# Side-chain swaps in a minibinder against a bacterial heme-binding protein

The target was a bacterial heme-binding protein.

Target sequence: MPELTLEYANHLIATGISAAEAEGMKAVFAIVDTGANLVAFARMDDAWLASNELAIAKARTSVIFQAPTAALAAPIEIGKPALHFDHVHSPGLLLVGGGVPLLDTDGTLIGGLGASGGSPDQDDALARAASS

Starting binder sequence: SEYDRLARAFPPPAYAMKLLVRQLLRSGYSADEVHYLVDFLVDGIARGGVRLADQYRQLARALKEEFGSREELRAYFMNN

A model of the two together, with the target as the first chain:
Amino acid sequence: MPELTLEYANHLIATGISAAEAEGMKAVFAIVDTGANLVAFARMDDAWLASNELAIAKARTSVIFQAPTAALAAPIEIGKPALHFDHVHSPGLLLVGGGVPLLDTDGTLIGGLGASGGSPDQDDALARAASS
Amino acid sequence: SEYDRLARAFPPPAYAMKLLVRQLLRSGYSADEVHYLVDFLVDGIARGGVRLADQYRQLARALKEEFGSREELRAYFMNN
């Protein structure tokens, strides 16, 4: 049963980077603990600077809701902007794909992982690949 | 209130709900829109196989039953 160690977090990020490389994506990955505090972070070379903050917010949102952020995505096309990122430096919710809760084998929350670098569907696929 | 009892029973989903409702209210959503979007998210959580899905459903039902207006939502979620 994995616990959220730095070693495990770095393994998940490495898996995510390999998945991004296979898809020709440049992405940022963030891992937070159950308190939604940053544990590990990696930005692939040439990833967009904005992805730094988005990856962290997605990881935090997945821990707060204990759910993939893709499952929380409201219909953007209906769309008031508030269901997107309202706060860059405070706990705001980012309800767009790319965040997943990290669970142990018993289904108990151990943290969250965020990925950002492409469309919401691409980011969700990266986050799922990274967290296996 | 029933919502308050459920929130004490289910602290993590209640905290998530509080952040969500506050964010929606700040963004100008009406009460009807808040309830619609909360129900949408709860359905998404349930489809994702999330362990807390039943707790979210209970909170969302009580939310809709007890806070029918924007003023009632603001009083509970923004003024505490």
């Amino acid at each position: 049963m994995p616990e959220l160690t730095l070693e495990y977090a770095n393994h998940l990020i490495a898996t995510g980077i390999s998945a991004a490389e296979a898809e020709g994506m440049k992405a940022v990955f963030a891992i937070v603990d159950t308190g939604a505090n940053l544990v590990a972070f990696a930005r692939m070379d040439d990833a967009w600077l904005a992805s730094n903050e988005l990856a962290i917010a997605k990881a935090r949102t997945s821990v707060i809701f204990q759910a993939p952020t893709a499952a929380l995505a409201a219909p953007i096309e209906i769309g008031k902007p508030a269901l997107h990122f309202d706060h860059v430096h405070s706990p705001g919710l980012l309800l767009v794909g790319g965040g997943v809760p990290l669970l142990d084998t018993d289904g108990t929350l151990i943290g969250g992982l965020g990925a950002s670098g492409g469309s919401p569907d691409q980011d969700d696929a990266l986050a799922r690949a990274a967290s296996s | 209130s029933e919502y308050d009892r459920l929130a004490r029973a289910f602290p993590p989903p209640a905290y998530a709900m509080k952040l969500l409702v506050r964010q929606l209210l700040r963004s100008g959503y009406s009460a009807d829109e808040v309830h619609y979007l909360v129900d949408f998210l709860v359905d998404g959580i349930a489809r994702g196989g999330v362990r807390l899905a039943d707790q979210y459903r209970q909170l969302a039902r009580a939310l809709k039953e007890e806070f029918g207006s924007r003023e009632e939502l603001r009083a509970y979620f923004m003024n505490n």

All structures were generated computationally, and the effects on binding were predicted from them rather than measured.

## 1. Leu52Asp

The first swap placed aspartate at Leu52, in the binder's fourth helix. The starting design, which served as the baseline, could not be placed reliably on the target, so the leucine had no assignable contacts. With Leu52Asp, the modelled complex seemed more loosely bound. The variant's placement was also uncertain, leaving the loss unexplained.

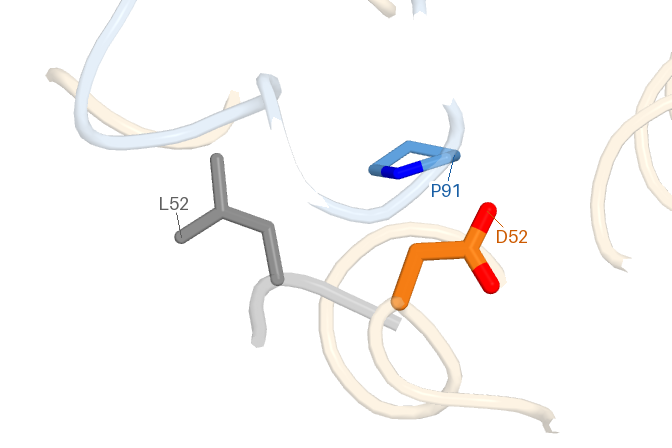
Leu52Asp near target Pro91, with the old binder laid onto the new pose, the old side chain in gray, the new in orange and the target in blue. Here and below, any dashes link polar atoms that lie close in one sampled model; the text goes by what most predictions agree on, which may be fewer bonds.

## 2. Leu20Tyr

Binder Leu20, in the second helix and likewise without defined partners, became a larger, aromatic tyrosine. The swap made predicted binding no different to speak of. No dependable binding mode emerged, and leucine was retained.

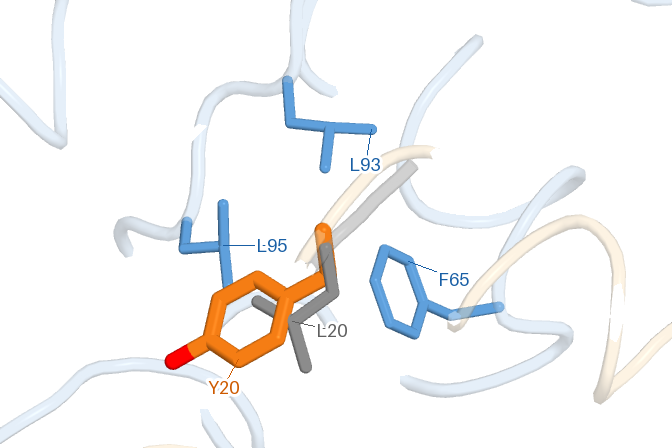
Leu20Tyr beside target Phe65, Leu93 and Leu95.

## 3. Ala16Ile

On the same helix, Ala16, whose contacts were unknown, was swapped for a bulkier, β-branched isoleucine. When the binder took on Ala16Ile, its engagement with the target was predicted to be impaired. The complex remained too uncertain to show why, and alanine stayed.

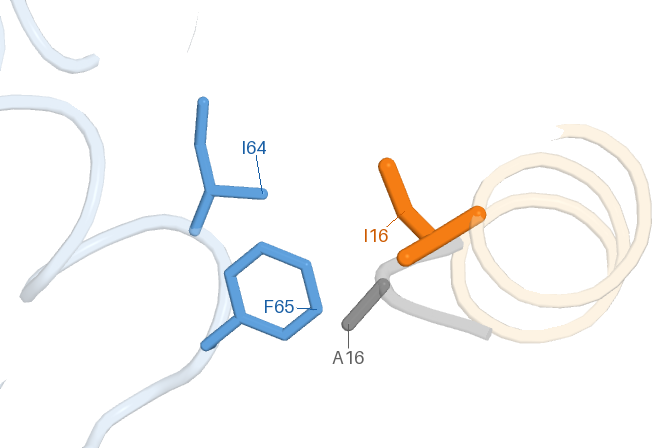
Ala16Ile beside target Ile64 and Phe65.

## 4. Gln23Leu and Gly44Ile

Hydrophobic side chains replaced Gln23 in the binder's second helix and Gly44 in its third, neither of which had established contacts. Set against the baseline, this variant was a weaker predicted binder and was dropped. It also lacked a reliable placement, and neither swap could be singled out.

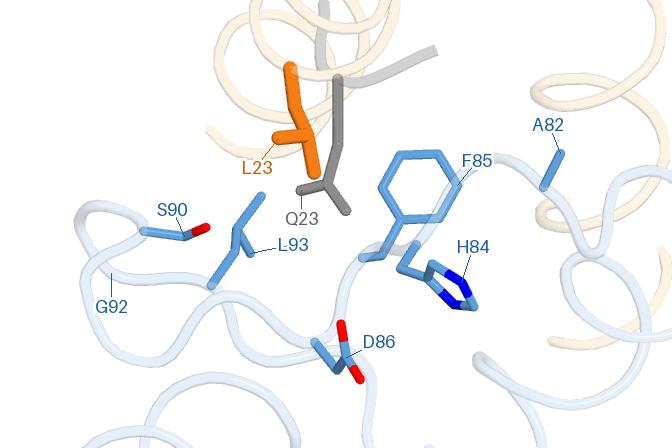
Gln23Leu among target residues including Ala82, Asp86, Gly92 and Leu93.

## 5. Tyr36Ala and Gly48Ala

Tyr36 and Gly48, both in the binder's third helix and without known partners, became alanines. In the predictions, the variant looked like a far better binder than the baseline, and it became the new baseline.

The binder now adopted a well-defined position, yet Ala36 made no consistent target contact and Ala48 only grazed target Ala71. The benefit may therefore have been indirect: alanine favors a helix more than glycine does, and removing the tyrosine could have relieved an obstruction. The two contributions were not separated.

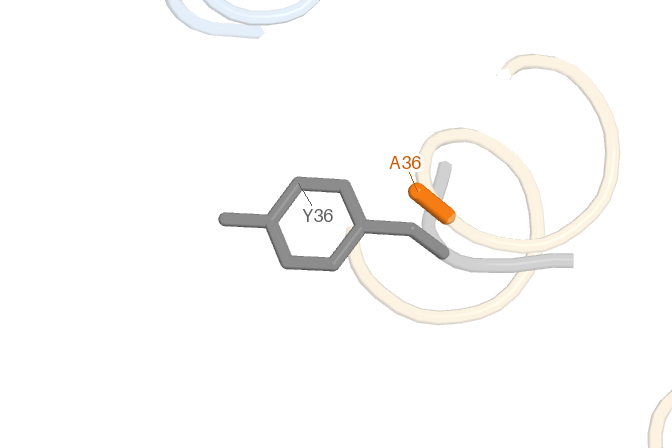
Tyr36Ala, with no target residue near enough to be drawn.

## 6. Arg51Tyr

Tyrosine replaced Arg51, a binder loop residue that hydrogen-bonded to the backbone of target Asp106 and Gly107 and rested against the latter. With Arg51Tyr, the modelled complex seemed more loosely bound, so arginine was kept.

The tyrosine instead hydrogen-bonded to target Gln66, and binder Phe40 lost contact with target Ala73. Arginine's long, flexible hydrogen-bond donor may have suited the nearby backbone carbonyls better than a rigid ring.

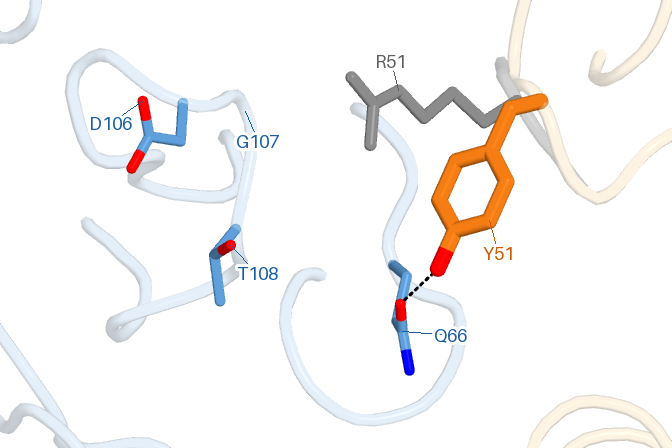
Arg51Tyr with target Gln66, Asp106, Gly107 and Thr108.

## 7. Ala16Leu and Arg51Met

Binder Ala16, which sat against target Ile64 and Phe65, became leucine, while Arg51, bonded to the target backbone at Asp106 and Gly107, became methionine. Together the swaps made predicted binding far weaker, and both were discarded.

The binder no longer had a reliable position. Crowding at position 16 would fit the earlier isoleucine result, and methionine could not donate arginine's hydrogen bonds, but either change might have dominated.

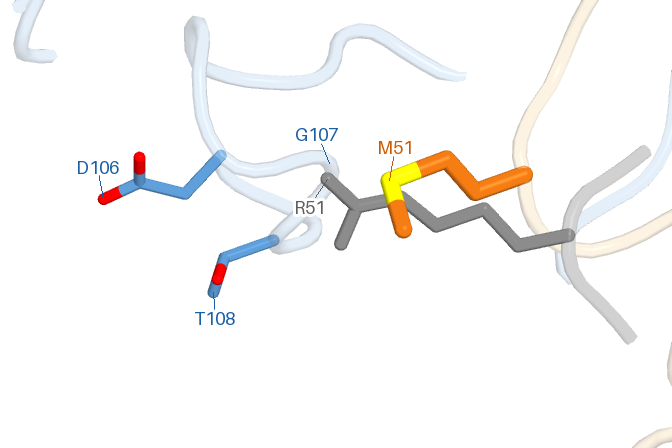
Arg51Met beside target Asp106, Gly107 and Thr108.

## 8. Gln23Thr and Tyr56Glu

Binder Gln23 became threonine, and Tyr56, in the fourth helix, became glutamate. Each had lain against a target residue while hydrogen-bonding to its backbone, Gln23 at Leu93 and Tyr56 at Phe65. When the binder took on both swaps, its computed engagement was greatly impaired, and the baseline stood.

The variant could not be positioned with confidence. Plausibly, threonine was too short to reach the backbone, or a charged glutamate was a poor substitute for a ring beside target Phe65.

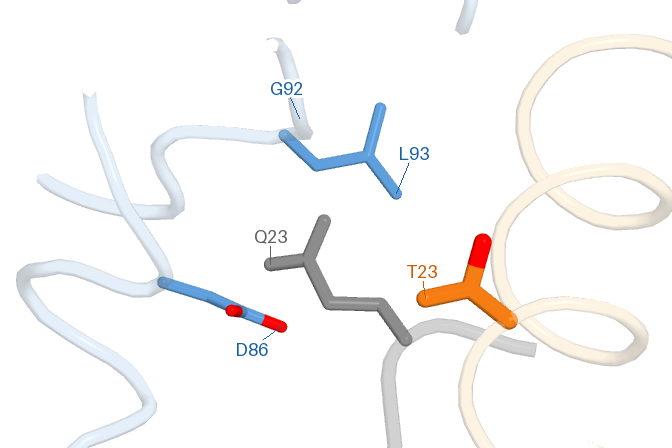
Gln23Thr near target Asp86, Gly92 and Leu93, with the variant laid onto the earlier design's pose.

## 9. Leu37Ile and Phe40Ile

Isoleucine replaced two residues of the binder's third helix: Leu37, which touched target Ile78, and Phe40, which covered target Ala73, Ala74, Pro75 and Ile78. The modelled variant looked like neither a better nor a worse binder than the baseline and was not adopted.

Ile37 met target Ile76, and Ile40 kept target Ala74 and Pro75, while binder Tyr29 lost its packing against target Gly79 and Leu83. This nonpolar stretch of target loop apparently accepted more than one hydrophobic arrangement.

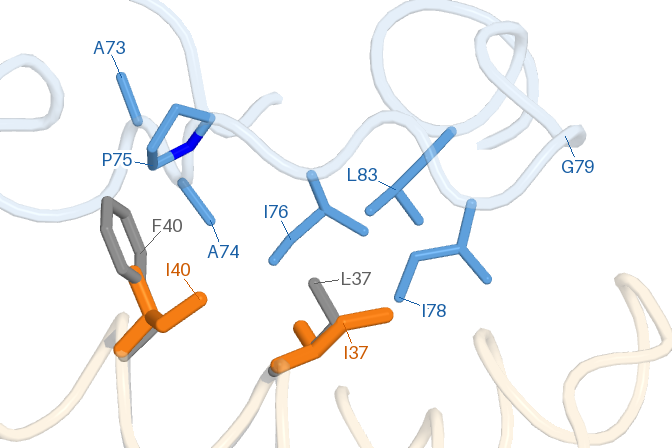
Leu37Ile and Phe40Ile with target residues including Ala73, Ala74, Pro75, Ile76 and Ile78.

## 10. Tyr29Met and Leu41Val

Methionine replaced the binder's loop residue Tyr29, which contacted target Gly79, Lys80 and Leu83 and hydrogen-bonded to the Lys80 backbone. In the third helix, valine replaced Leu41, which lay against target Phe65 and Leu72. With both swaps, the modelled complex seemed more tightly bound, and the pair entered the baseline.

Met29 only brushed target Ile78, Gly79 and Ala82, and Val41 made similarly faint contact with target Phe65, Ala71, Leu72 and Leu95. Binder Gly28 also lost its backbone hydrogen bond to target Lys80. These lighter contacts did not explain the gain.

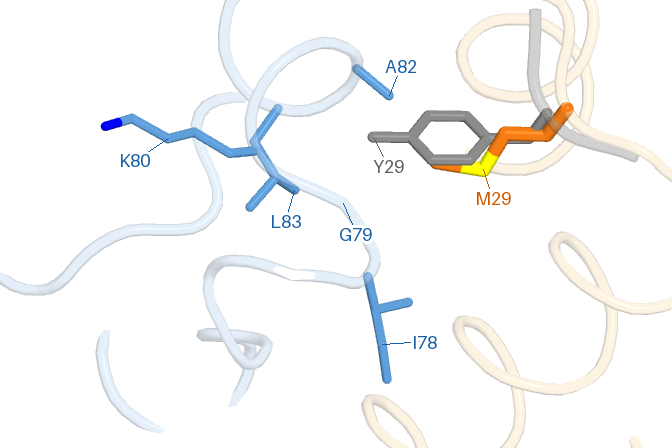
Tyr29Met with target Ile78, Gly79, Lys80, Ala82 and Leu83.

## 11. Val41Met

Binder Val41, in light contact with target Phe65, Ala71, Leu72 and Leu95, was lengthened to methionine. Val41Met left predicted binding about the same, and valine remained.

Methionine restored close packing against target Phe65 and Leu72, much as leucine had provided. Filling this space therefore seemed to matter little.

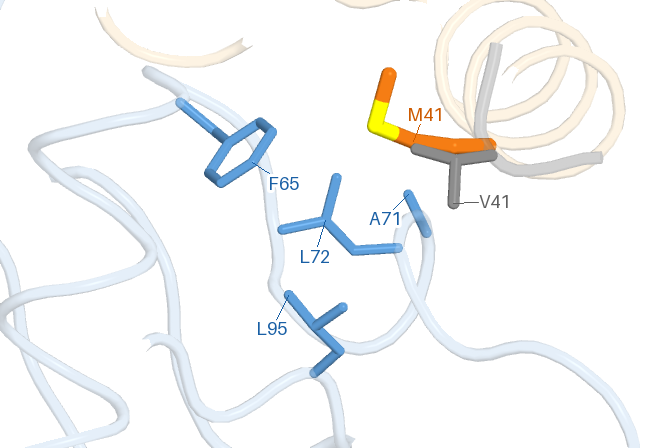
Val41Met with target Phe65, Ala71, Leu72 and Leu95.

## 12. Leu52Asn

Binder Leu52, now resting against target Gln66, was swapped for asparagine. Set against the baseline, the variant was a far weaker predicted binder and was rejected.

Asparagine scarcely reached Gln66, and a new contact between binder Ile45 and target Phe65 did not compensate. Together with the aspartate result, this suggested that the position needed nonpolar surface, which short polar side chains of similar shape could not supply.

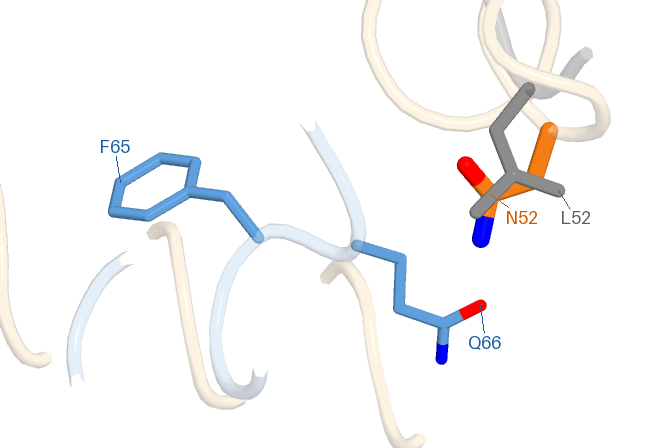
Leu52Asn beside target Phe65 and Gln66.

## 13. Gln23Thr and Arg51Leu

Threonine again replaced binder Gln23, which touched target Leu93 and bonded to its backbone. Leucine replaced Arg51, which by now only skimmed target Gln66. When the binder took on this pair, its engagement was predicted to be severely impaired, and neither swap was kept.

Thr23 lost the hydrogen bond and most of the packing, and Leu51 found no stable partner. Binder Tyr15 gained contact with target Ile64, while binder Leu20 parted from target Phe65. The missing bond was a plausible cause, although Gln23Thr was not tested alone.

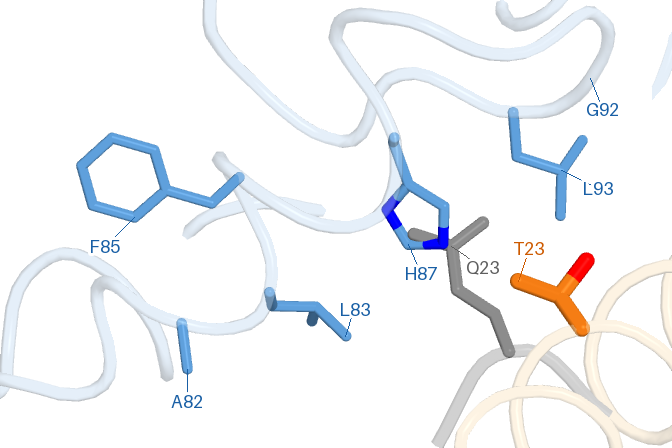
Gln23Thr among target residues including Leu83, Gly92 and Leu93.

## 14. Ile45Val

Ile45, in the binder's third helix and packed against target Leu72, was shortened to valine. In the predictions, the variant looked like a worse binder than the baseline, so isoleucine stayed.

Valine made only glancing contact with target Ala67, Ala71 and Leu72. Since both side chains are hydrophobic and β-branched, the loss probably reflected reach.

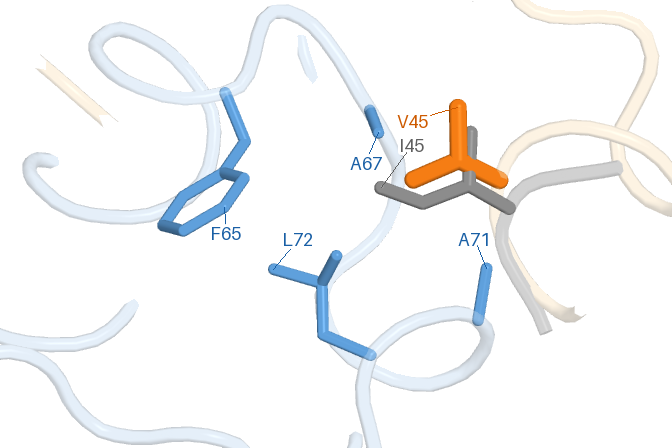
Ile45Val with target Phe65, Ala67, Ala71 and Leu72.

## 15. Leu24Ala

Leu24, in the binder's second helix, had no persistent target contact and was trimmed to alanine. With Leu24Ala, the modelled complex seemed more tightly bound, and the swap was carried forward.

Alanine itself only grazed target Leu83, but binder Gln23 and Ser27 now packed against that residue, and Gln23 gained a hydrogen bond to its backbone. Removing bulk may have let the helix settle closer to the target.

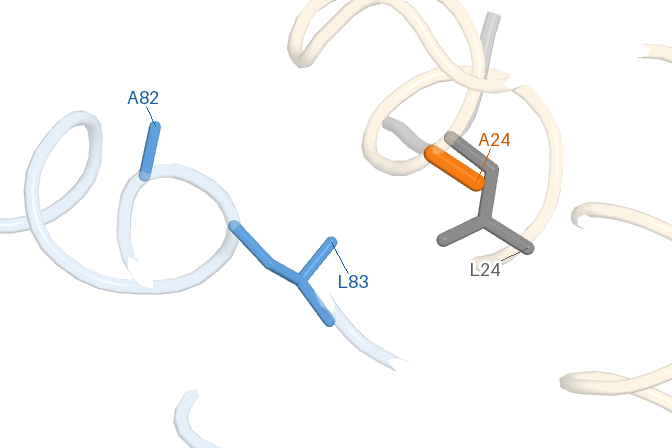
Leu24Ala beside target Ala82 and Leu83.

## 16. Ser27Arg and Leu52Phe

Binder Ser27, which met target Leu83 from the second helix, became arginine, and Leu52, against target Gln66, became phenylalanine. The swaps made computed binding far weaker and were set aside.

Arg27 lay against target Asp86 instead, while Phe52 still contacted Gln66. Hydrogen bonds to the target backbone were lost, from binder Gln23 to Leu83 and from binder Tyr56 to Phe65. One or both larger side chains may have displaced these neighbors.

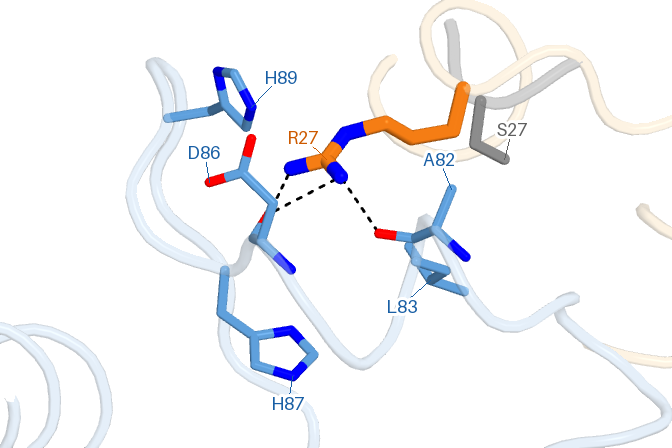
Ser27Arg with target Ala82, Leu83, Asp86, His87 and His89.

## 17. Gln23Arg

Arginine replaced binder Gln23, which nestled against target Leu83 and Leu93 and hydrogen-bonded to the backbone of each. Set against the baseline, the variant was a far weaker predicted binder, and glutamine was retained.

Arginine kept those interactions and added packing, a backbone hydrogen bond and a salt bridge with target Asp86. However, binder Leu20 lost target Leu93, and binder Ser27 lost target Leu83. Accommodating a long, charged side chain probably cost more than its new contacts returned.

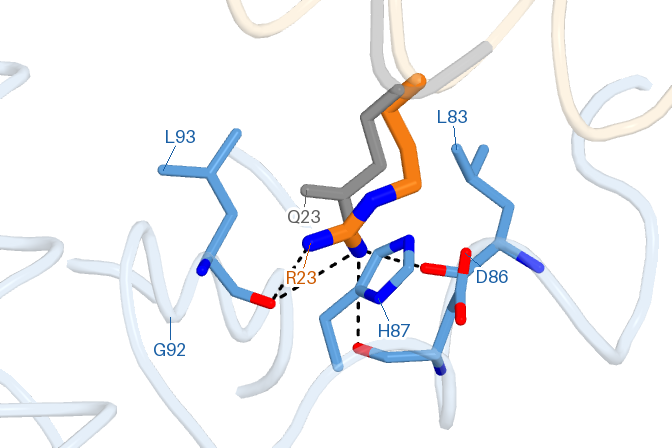
Gln23Arg with target Leu83, Asp86, His87, Gly92 and Leu93.

## The resulting design and the target's preferences

The best design was variant 15, which carried Leu24Ala, Tyr29Met, Tyr36Ala, Leu41Val and Gly48Ala. It had a confidently modelled interface and was predicted to bind far better than the start.

Final binder sequence: SEYDRLARAFPPPAYAMKLLVRQALRSGMSADEVHALVDFVVDGIARAGVRLADQYRQLARALKEEFGSREELRAYFMNN

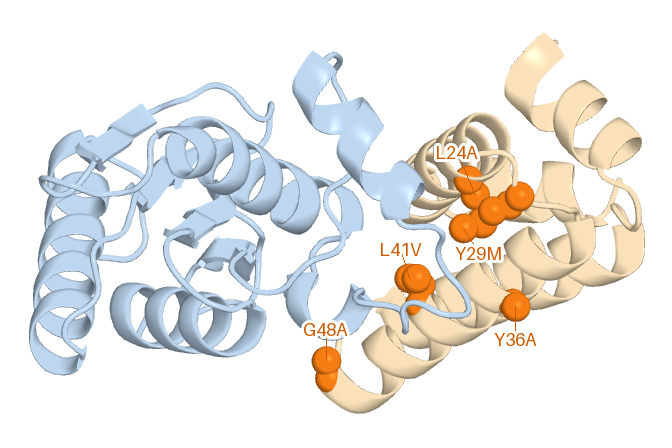
The whole final complex, with the target in pale blue, the binder in pale orange and side chains that differ from the start as orange spheres.

The interface was largely hydrophobic. Binder Tyr15, Ala16, Leu19 and Leu20 covered the target patch formed by Ile64, Phe65 and Leu93. Binder Phe40 lay on the target loop around Pro75, while Ile45, Val50 and Leu52 met target Leu72, Ala67 and Gln66, respectively. Binder Gln23 and Tyr56 combined packing with hydrogen bonds to the target backbone. In this model, target Lys80 was held by packing from binder Met29, a backbone hydrogen bond with Gly28 and a salt bridge with Glu33.

On the evidence of single swaps, the predictions favored glutamine at binder position 23, leucine rather than a short polar residue at 52, isoleucine's reach at 45, arginine over tyrosine at 51, and a small alanine at 16 and 24. Support for alanines at 36 and 48, for Met29 with Val41, and for keeping Ser27 and Tyr56 came only from paired swaps. Positions 37, 40 and 41 tolerated the hydrophobic alternatives tried. The predictions disfavored added bulk or charge that disturbed neighboring contacts, even when the new side chain formed a salt bridge of its own.